# An antibody Fv against a Streptosporangiales CBS domain-containing protein

The starting design is an antibody Fv that lays its third heavy-chain loop, CDR3, along a strand of the target, a CBS domain-containing protein from Streptosporangiales. Nothing here is measured experimentally: both structures and binding effects are computational predictions.

Target sequence: MRISNVYRPMIFGCQADERLPQVARRMTERNVGALAVLEGEQVTGVITERDLAEAMATCRDPVTVTAAAFASTELRTARLDEDTRDVARRMLEAGVRHMPVDEDGRLVGMVSMRDLLAVETWAS

Starting design: VH: QVQLVQSGAEVKKPGSSVKVSCKASGYTFTNHHMNWVRQAPGQGLEYLGIIYTIVGQANYNEKFKGRVTITADKSTSTAYMELSSLRSEDTAVYYCARDTAPVIVDGDGFSVWGQGTMVTVSS VL: DVVMTQSPLSLPVTLGQPASISCRSSQSLVDEYNMKYLYWFQQRPGQSPRRLIYQVSNRASGVPDRFSGSGSGTDFTLKISRVEAEDVGVYYCMQSKYFPITFGQGTKLEIK

The predicted pose of the binder on its target:
Amino acid sequence: MRISNVYRPMIFGCQADERLPQVARRMTERNVGALAVLEGEQVTGVITERDLAEAMATCRDPVTVTAAAFASTELRTARLDEDTRDVARRMLEAGVRHMPVDEDGRLVGMVSMRDLLAVETWAS
Amino acid sequence: QVQLVQSGAEVKKPGSSVKVSCKASGYTFTNHHMNWVRQAPGQGLEYLGIIYTIVGQANYNEKFKGRVTITADKSTSTAYMELSSLRSEDTAVYYCARDTAPVIVDGDGFSVWGQGTMVTVSS
Amino acid sequence: DVVMTQSPLSLPVTLGQPASISCRSSQSLVDEYNMKYLYWFQQRPGQSPRRLIYQVSNRASGVPDRFSGSGSGTDFTLKISRVEAEDVGVYYCMQSKYFPITFGQGTKLEIK
Repeated sequence: MRISNVYRPMIFGCQADERLPQVARRMTERNVGALAVLEGEQVTGVITERDLAEAMATCRDPVTVTAAAFASTELRTARLDEDTRDVARRMLEAGVRHMPVDEDGRLVGMVSMRDLLAVETWAS
Repeated sequence: QVQLVQSGAEVKKPGSSVKVSCKASGYTFTNHHMNWVRQAPGQGLEYLGIIYTIVGQANYNEKFKGRVTITADKSTSTAYMELSSLRSEDTAVYYCARDTAPVIVDGDGFSVWGQGTMVTVSS
Repeated sequence: DVVMTQSPLSLPVTLGQPASISCRSSQSLVDEYNMKYLYWFQQRPGQSPRRLIYQVSNRASGVPDRFSGSGSGTDFTLKISRVEAEDVGVYYCMQSKYFPITFGQGTKLEIK
């Protein structure tokens, strides 16, 4: 199956200079486990619930920490025309549960391991 | 500054076609989709369709299927709407309106509109 | 198509008095991500529409705080706490959850 069949056609994001409490509020509000991190219009990273947990475990004053400080800057993306099994394998190998979807150098959506598992149990 | 500047007013005869342009500036054109909306004199807003600017695909309100064509030129940051087989009831102001980016922080869809293009269809 | 129904369609108001405009959708406009696809626009005479409220209750940049929005998944309200002369125009609700995007019929606000 292709990523275009299972991806979410939007990504929720935050600005790089947003503080972690606001980042957490965005995740809770949108019921998502990851946000794209933007500098202006450019996506520079992804921040996850795991990153927030790490910040809480390691930071002296988390309310002053920005999204940029804890975001992953190594962007691994899926293409719309990739096979879902290949993407799932890459996500497992990289230890990530979320992967942005790219088309022509632009992020156009997100896929999660949960979404890939849903395809395996029923068409959607 | 984000702007959408539309082509000028047009007077057309029934049965002809009109092509309205919408030139974007102040942002990366392919980061946002573009909507088209019209408004007949003294009436409400009516949705025509959208162009997904990065992929160049359009989606049309079924009411106008077969008569409307929406396109985009990435090299000039310009969206176009063409309406064919014009009738007097197509007399309206035609607007472009920028949709939200796929990466949503606070949502900025429909925050920027063109100035409108009056299209008058008269026999 | 999702039907958007505004009430009233004509709203004469005395300066300084409150105004309230209702909008009802035939389908819920809130999704599983708590994204809310209801917008309010103001169109002053001779102008393009202007976004007032996005996602039910958020004021757009530059919109005075006398404007507020509220609502549930199908029933929405725009309120103006104290109407000013510059508020004259037509107000539209819009949904963007379902294609095609649809608008309410418009509410013409006039000063008595």

Binder residues are marked HC (heavy chain) or LC (light chain), and unmarked residues belong to the target. Numbering runs sequentially along each chain.

HC Pro102 and HC Ile104 form backbone hydrogen bonds with the strand at Ile11 and Gly13, while HC Asp106 makes a salt bridge with Arg26. The other HC loops reach Glu41, Glu103 and Arg106, and LC Tyr33 rests against Arg8, Phe12 and Val32. Each design is built from the best one so far, called the parent, and compared with it.

## HC CDR3 along the target strand

With HC p.Thr100Arg, predicted affinity rises sharply. The threonine has no lasting contact, whereas arginine hydrogen-bonds to the Pro9 backbone and lies against Met10. A larger side chain probably helps span the gap to this target loop. The replacement is carried forward.

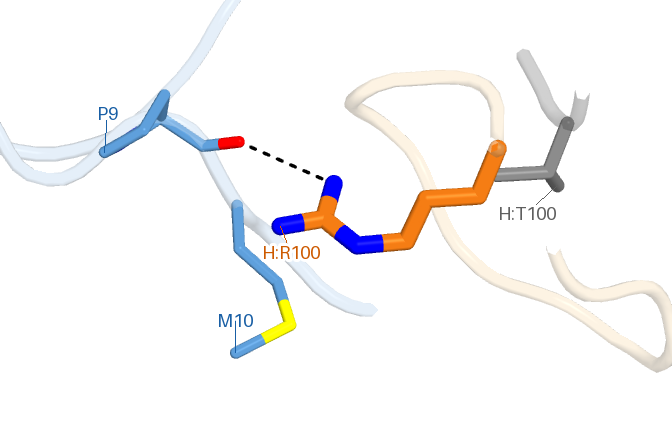
HC p.Thr100Arg, with the old side chain in gray, the new in orange, and target Pro9 and Met10 in blue. Only one of the repeated predictions is pictured each time, with dashes for its possible hydrogen bonds; the text goes by what most predictions agree on, which may be fewer bonds.

Per the model, binding after HC p.Ile104Trp falls far below the parent's. Tryptophan retains the backbone hydrogen bonds and the packing against Met10 and Phe12, and adds Arg30. HC Asn31 and LC Met35 gain packing too. These contacts do not explain the loss, though the bulky ring may strain the fit. Isoleucine stays.

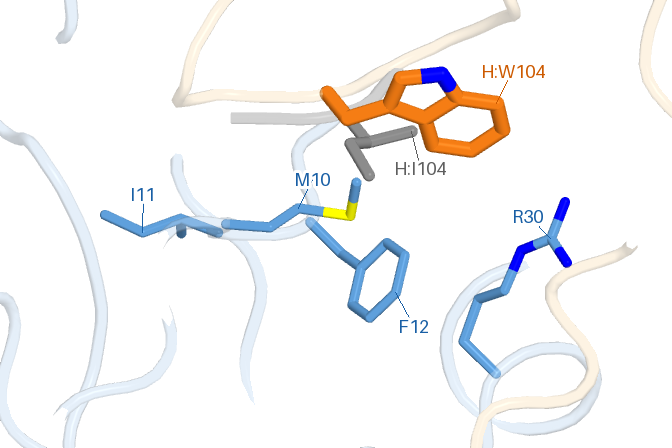
HC p.Ile104Trp beside Met10, Ile11, Phe12 and Arg30.

If we introduce HC p.Val105Ser, we see much looser predicted binding. Valine sits against Gly13 and Cys14, with its backbone bonded to Arg26. The serine design cannot be placed reliably, so its contacts are unknown. A small polar group may cover this patch poorly, and valine is kept.

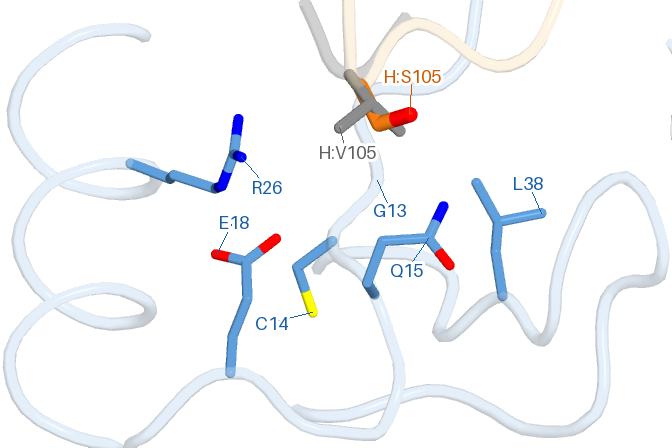
HC p.Val105Ser with Gly13, Cys14, Arg26 and neighbouring target residues.

## The loops around Pro9 and Met10

For LC p.Asp31Arg, the affinity prediction is steeply down. The aspartate only grazes Met10, and the arginine design yields no trustworthy pose. One possibility is that a long, positive side chain is unwelcome near Arg8. The parent stands.

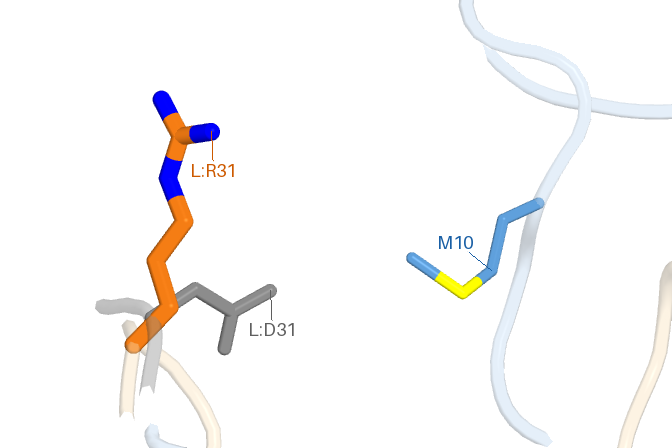
LC p.Asp31Arg near Met10, with the variant overlaid on the parent's pose.

Modelled binding after HC p.His33Tyr moves upward. Histidine makes no consistent contact, but tyrosine packs against Pro9. Elsewhere, HC Tyr52 also meets Pro9, HC Asn31 meets Glu41, and LC Tyr33 meets Met110. Aromatic rings pair well with proline, which may help the surrounding loops settle. This design becomes the parent.

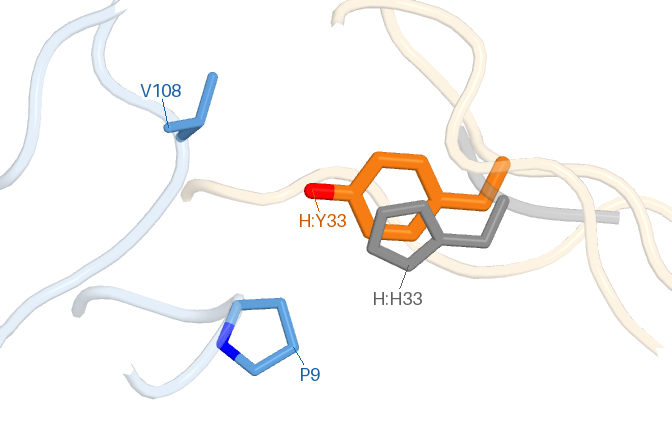
HC p.His33Tyr beside Pro9 and Val108.

If we introduce HC p.Pro102Leu together with LC p.Lys97Arg, we see tighter predicted binding. Leucine preserves proline's backbone bond to Ile11 and its contact with Val108, and adds packing against Met10 and Ile11. Neither residue at LC position 97 engages the target steadily. Meanwhile, HC Ile54 loses Val108, HC Val55 loses Leu80, and LC Glu32 approaches the like-charged Asp115. Leucine's hydrophobic packing is a plausible cause, but neither replacement is tested alone, so neither can take the credit. Both are carried forward.

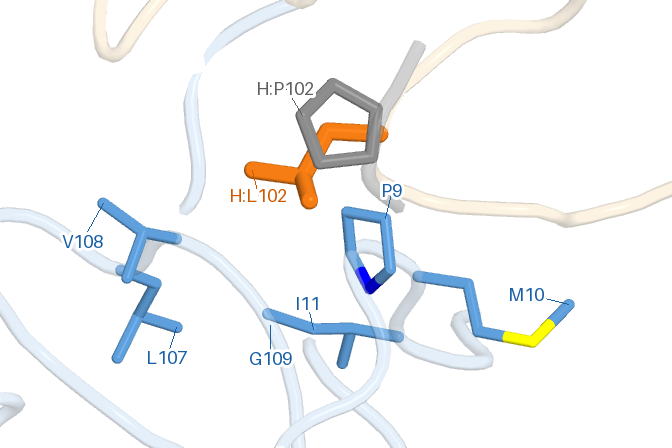
HC p.Pro102Leu among target residues including Met10, Ile11 and Val108.

## Side chains across the HC face

With HC p.Ile54Val, predicted affinity is essentially flat. The shorter valine still lies against Arg106 and also touches Val108, suggesting that either branched hydrophobic residue serves here. The parent keeps isoleucine.

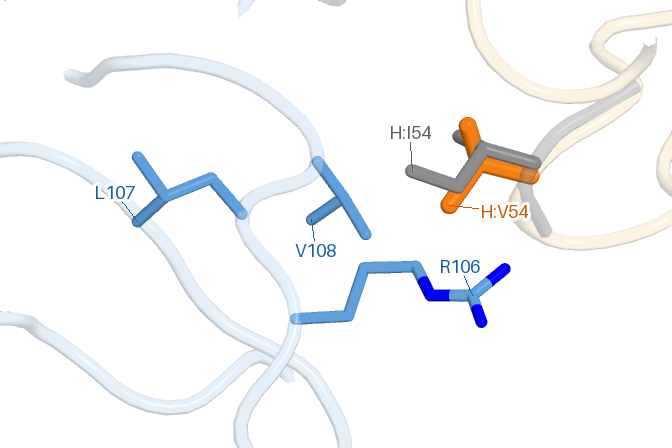
HC p.Ile54Val beside Arg106, Leu107 and Val108.

According to the model, HC p.Arg100His leaves binding about where it is. Histidine gives up the hydrogen bond and merely brushes Pro9 and Met10, while LC Glu32 gains contact with Arg114. Arginine's particular bond therefore seems dispensable in this parent, and its earlier advantage over threonine may owe more to size. Arginine remains.

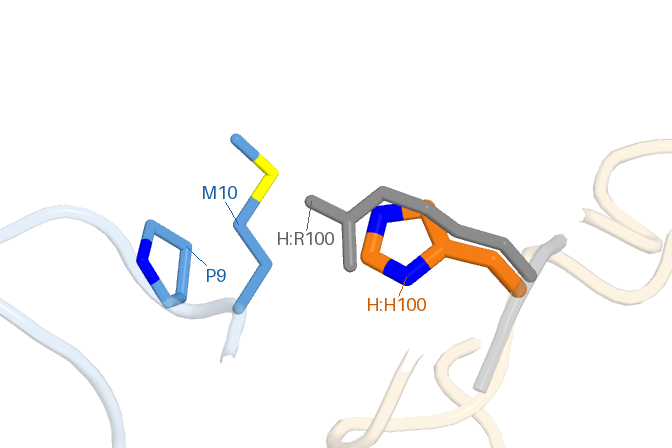
HC p.Arg100His next to Pro9 and Met10.

Introducing HC p.Val105Tyr gives much looser computed binding. Tyrosine keeps Gly13 and the backbone bond to Arg26, trades Cys14 for Gln15 and Leu38, and hydrogen-bonds to Gln15. However, HC Asp106 loses its salt bridge to Arg26. Taken with the serine result, this suggests a site suited to a compact, nonpolar side chain. Valine is retained.

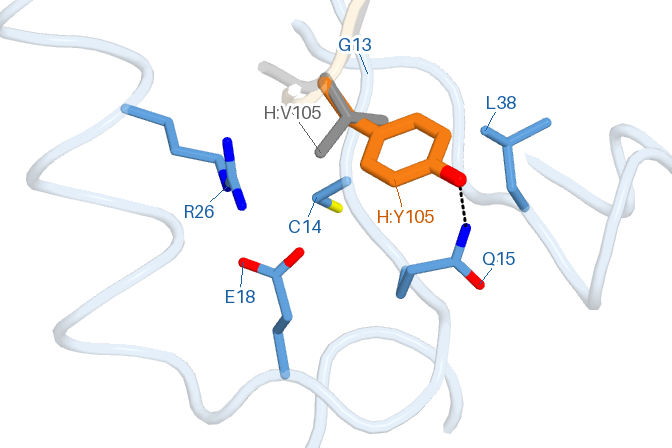
HC p.Val105Tyr with Gly13, Cys14, Gln15, Glu18, Arg26 and Leu38.

For HC p.Tyr33Phe combined with HC p.Tyr52Phe, the affinity prediction is roughly level. In the parent, both rings pack against Pro9, and HC Tyr33 also bonds to its backbone. Without the hydroxyls, HC Phe33 scarcely reaches Pro9, while HC Phe52 holds it and adds Val108. HC Asn31 lets go of Glu41, and HC Leu102 of Met10. The contacts do not show why these losses cost so little. Both tyrosines stay.

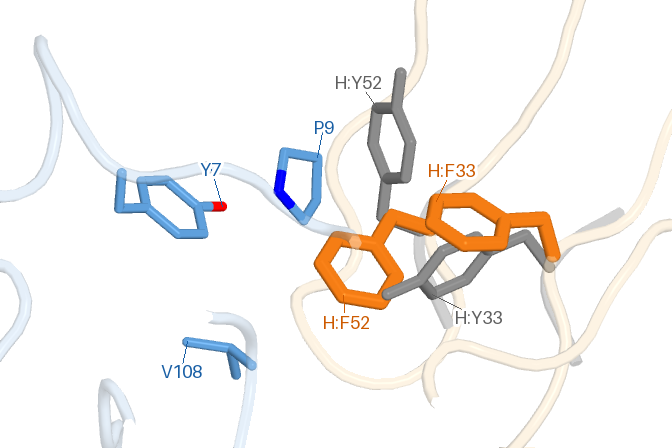
HC p.Tyr33Phe and HC p.Tyr52Phe near Tyr7, Pro9 and Val108.

## LC CDR1 beside Arg8 and Arg30

Per the model, binding after LC p.Asp31Trp drops a long way. In this parent the aspartate forms a salt bridge with Arg8, whereas tryptophan finds no stable partner. Also lost are LC Tyr33's packing against Arg8, HC Asn31's packing against Glu41, and HC Arg100's bond to Pro9. Tryptophan and the earlier arginine both add bulk and remove a negative charge, so a small acid appears to suit this position. Aspartate is kept.

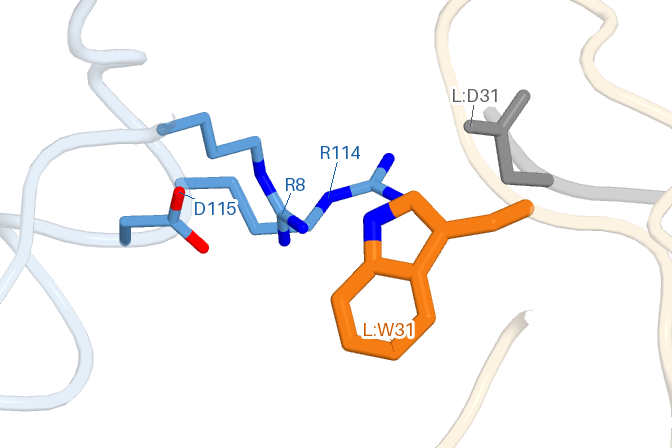
LC p.Asp31Trp with Arg8, Arg114 and Asp115.

If we introduce LC p.Asn34Lys, we see looser predicted binding. The backbone hydrogen bond to Arg30 survives, and HC Ile54 gains Val108, so the contacts offer no clear cause. Added positive charge near the target's arginines may be responsible. The parent is unchanged.

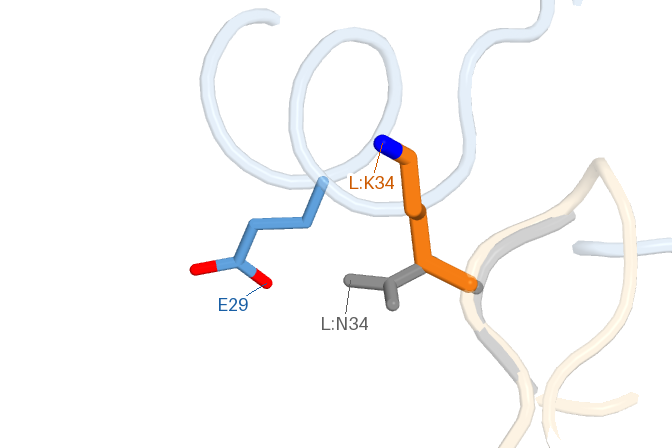
LC p.Asn34Lys beside Glu29.

With LC p.Tyr33Arg, predicted affinity falls sharply. Tyrosine nestles among Arg8, Phe12, Val32, His98 and Met110. Arginine keeps Phe12 and Val32, reaches Arg30 and bonds to the backbone of target Asn31, but it abandons His98 and Met110 and puts positive charge beside Arg8. Other contacts shift both ways: neighbouring LC residues gain hydrogen bonds, while HC Tyr33 loses its bond to Pro9. Repulsion and lost aromatic packing probably outweigh the gains. Tyrosine remains.

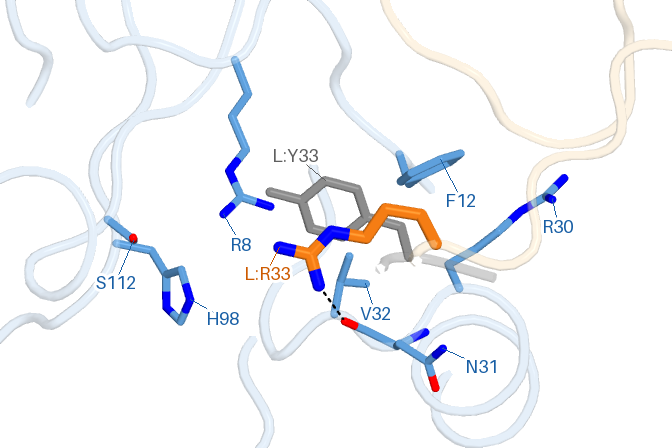
LC p.Tyr33Arg among target residues including Arg8, Phe12, Arg30, Asn31 and Val32.

Modelled binding after LC p.Tyr37Phe moves downward. Tyrosine only skims Arg8 and Met10, phenylalanine makes no persistent contact, and HC Asn31 loses its packing against Glu41. The hydroxyl may help position the loop, although such light contacts leave the cause uncertain. The replacement is set aside.

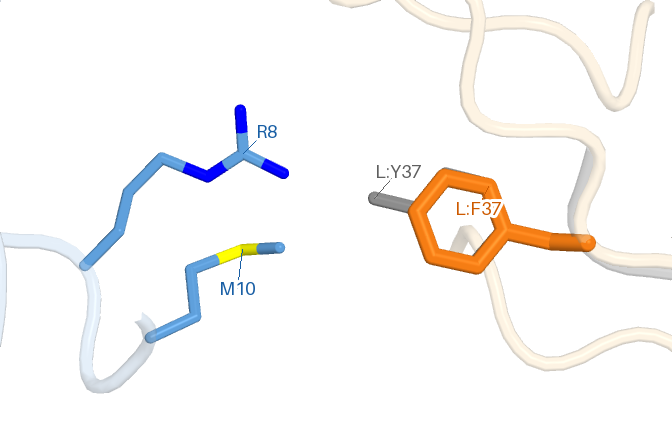
LC p.Tyr37Phe near Arg8 and Met10.

## The whole interface

The best design carries HC p.His33Tyr, HC p.Thr100Arg, HC p.Pro102Leu and LC p.Lys97Arg. It is predicted to bind far better than the starting design, and its interface is modelled with confidence.

Final design: VH: QVQLVQSGAEVKKPGSSVKVSCKASGYTFTNHYMNWVRQAPGQGLEYLGIIYTIVGQANYNEKFKGRVTITADKSTSTAYMELSSLRSEDTAVYYCARDRALVIVDGDGFSVWGQGTMVTVSS VL: DVVMTQSPLSLPVTLGQPASISCRSSQSLVDEYNMKYLYWFQQRPGQSPRRLIYQVSNRASGVPDRFSGSGSGTDFTLKISRVEAEDVGVYYCMQSRYFPITFGQGTKLEIK

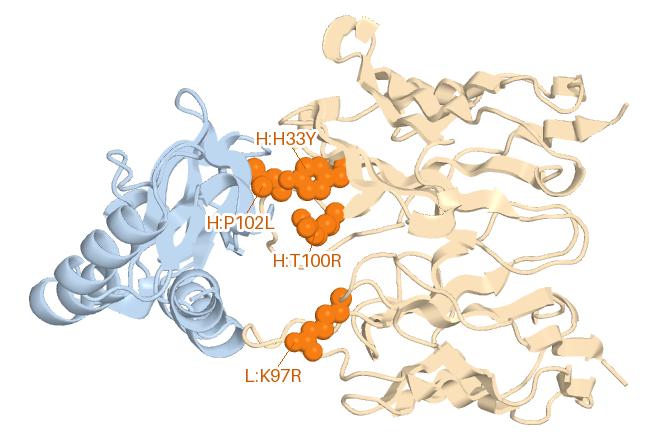
The final complex, with the target in pale blue, the binder in pale orange, and side chains that differ from the start as orange spheres.

The predictions favor an HC CDR3 that pairs its backbone with Ile11 and Gly13 and presents moderately sized hydrophobic side chains. These are HC Ile104, HC Val105 and possibly HC Leu102, with HC Asp106 close enough to bridge to Arg26. Around Pro9 and Met10, they favor arginine or histidine at HC position 100 and tyrosines at HC positions 33 and 52, where a pair of phenylalanines does about as well. HC position 54 accepts isoleucine or valine.

On the LC side, they favor acidic LC Asp31 facing Arg8, aromatic LC Tyr33 against Phe12 and Val32, neutral LC Asn34 and hydroxyl-bearing LC Tyr37. They argue against positive charge at LC positions 31, 33 and 34, serine at HC position 105, and large rings at LC position 31 or HC positions 104 and 105, even where a ring adds contacts.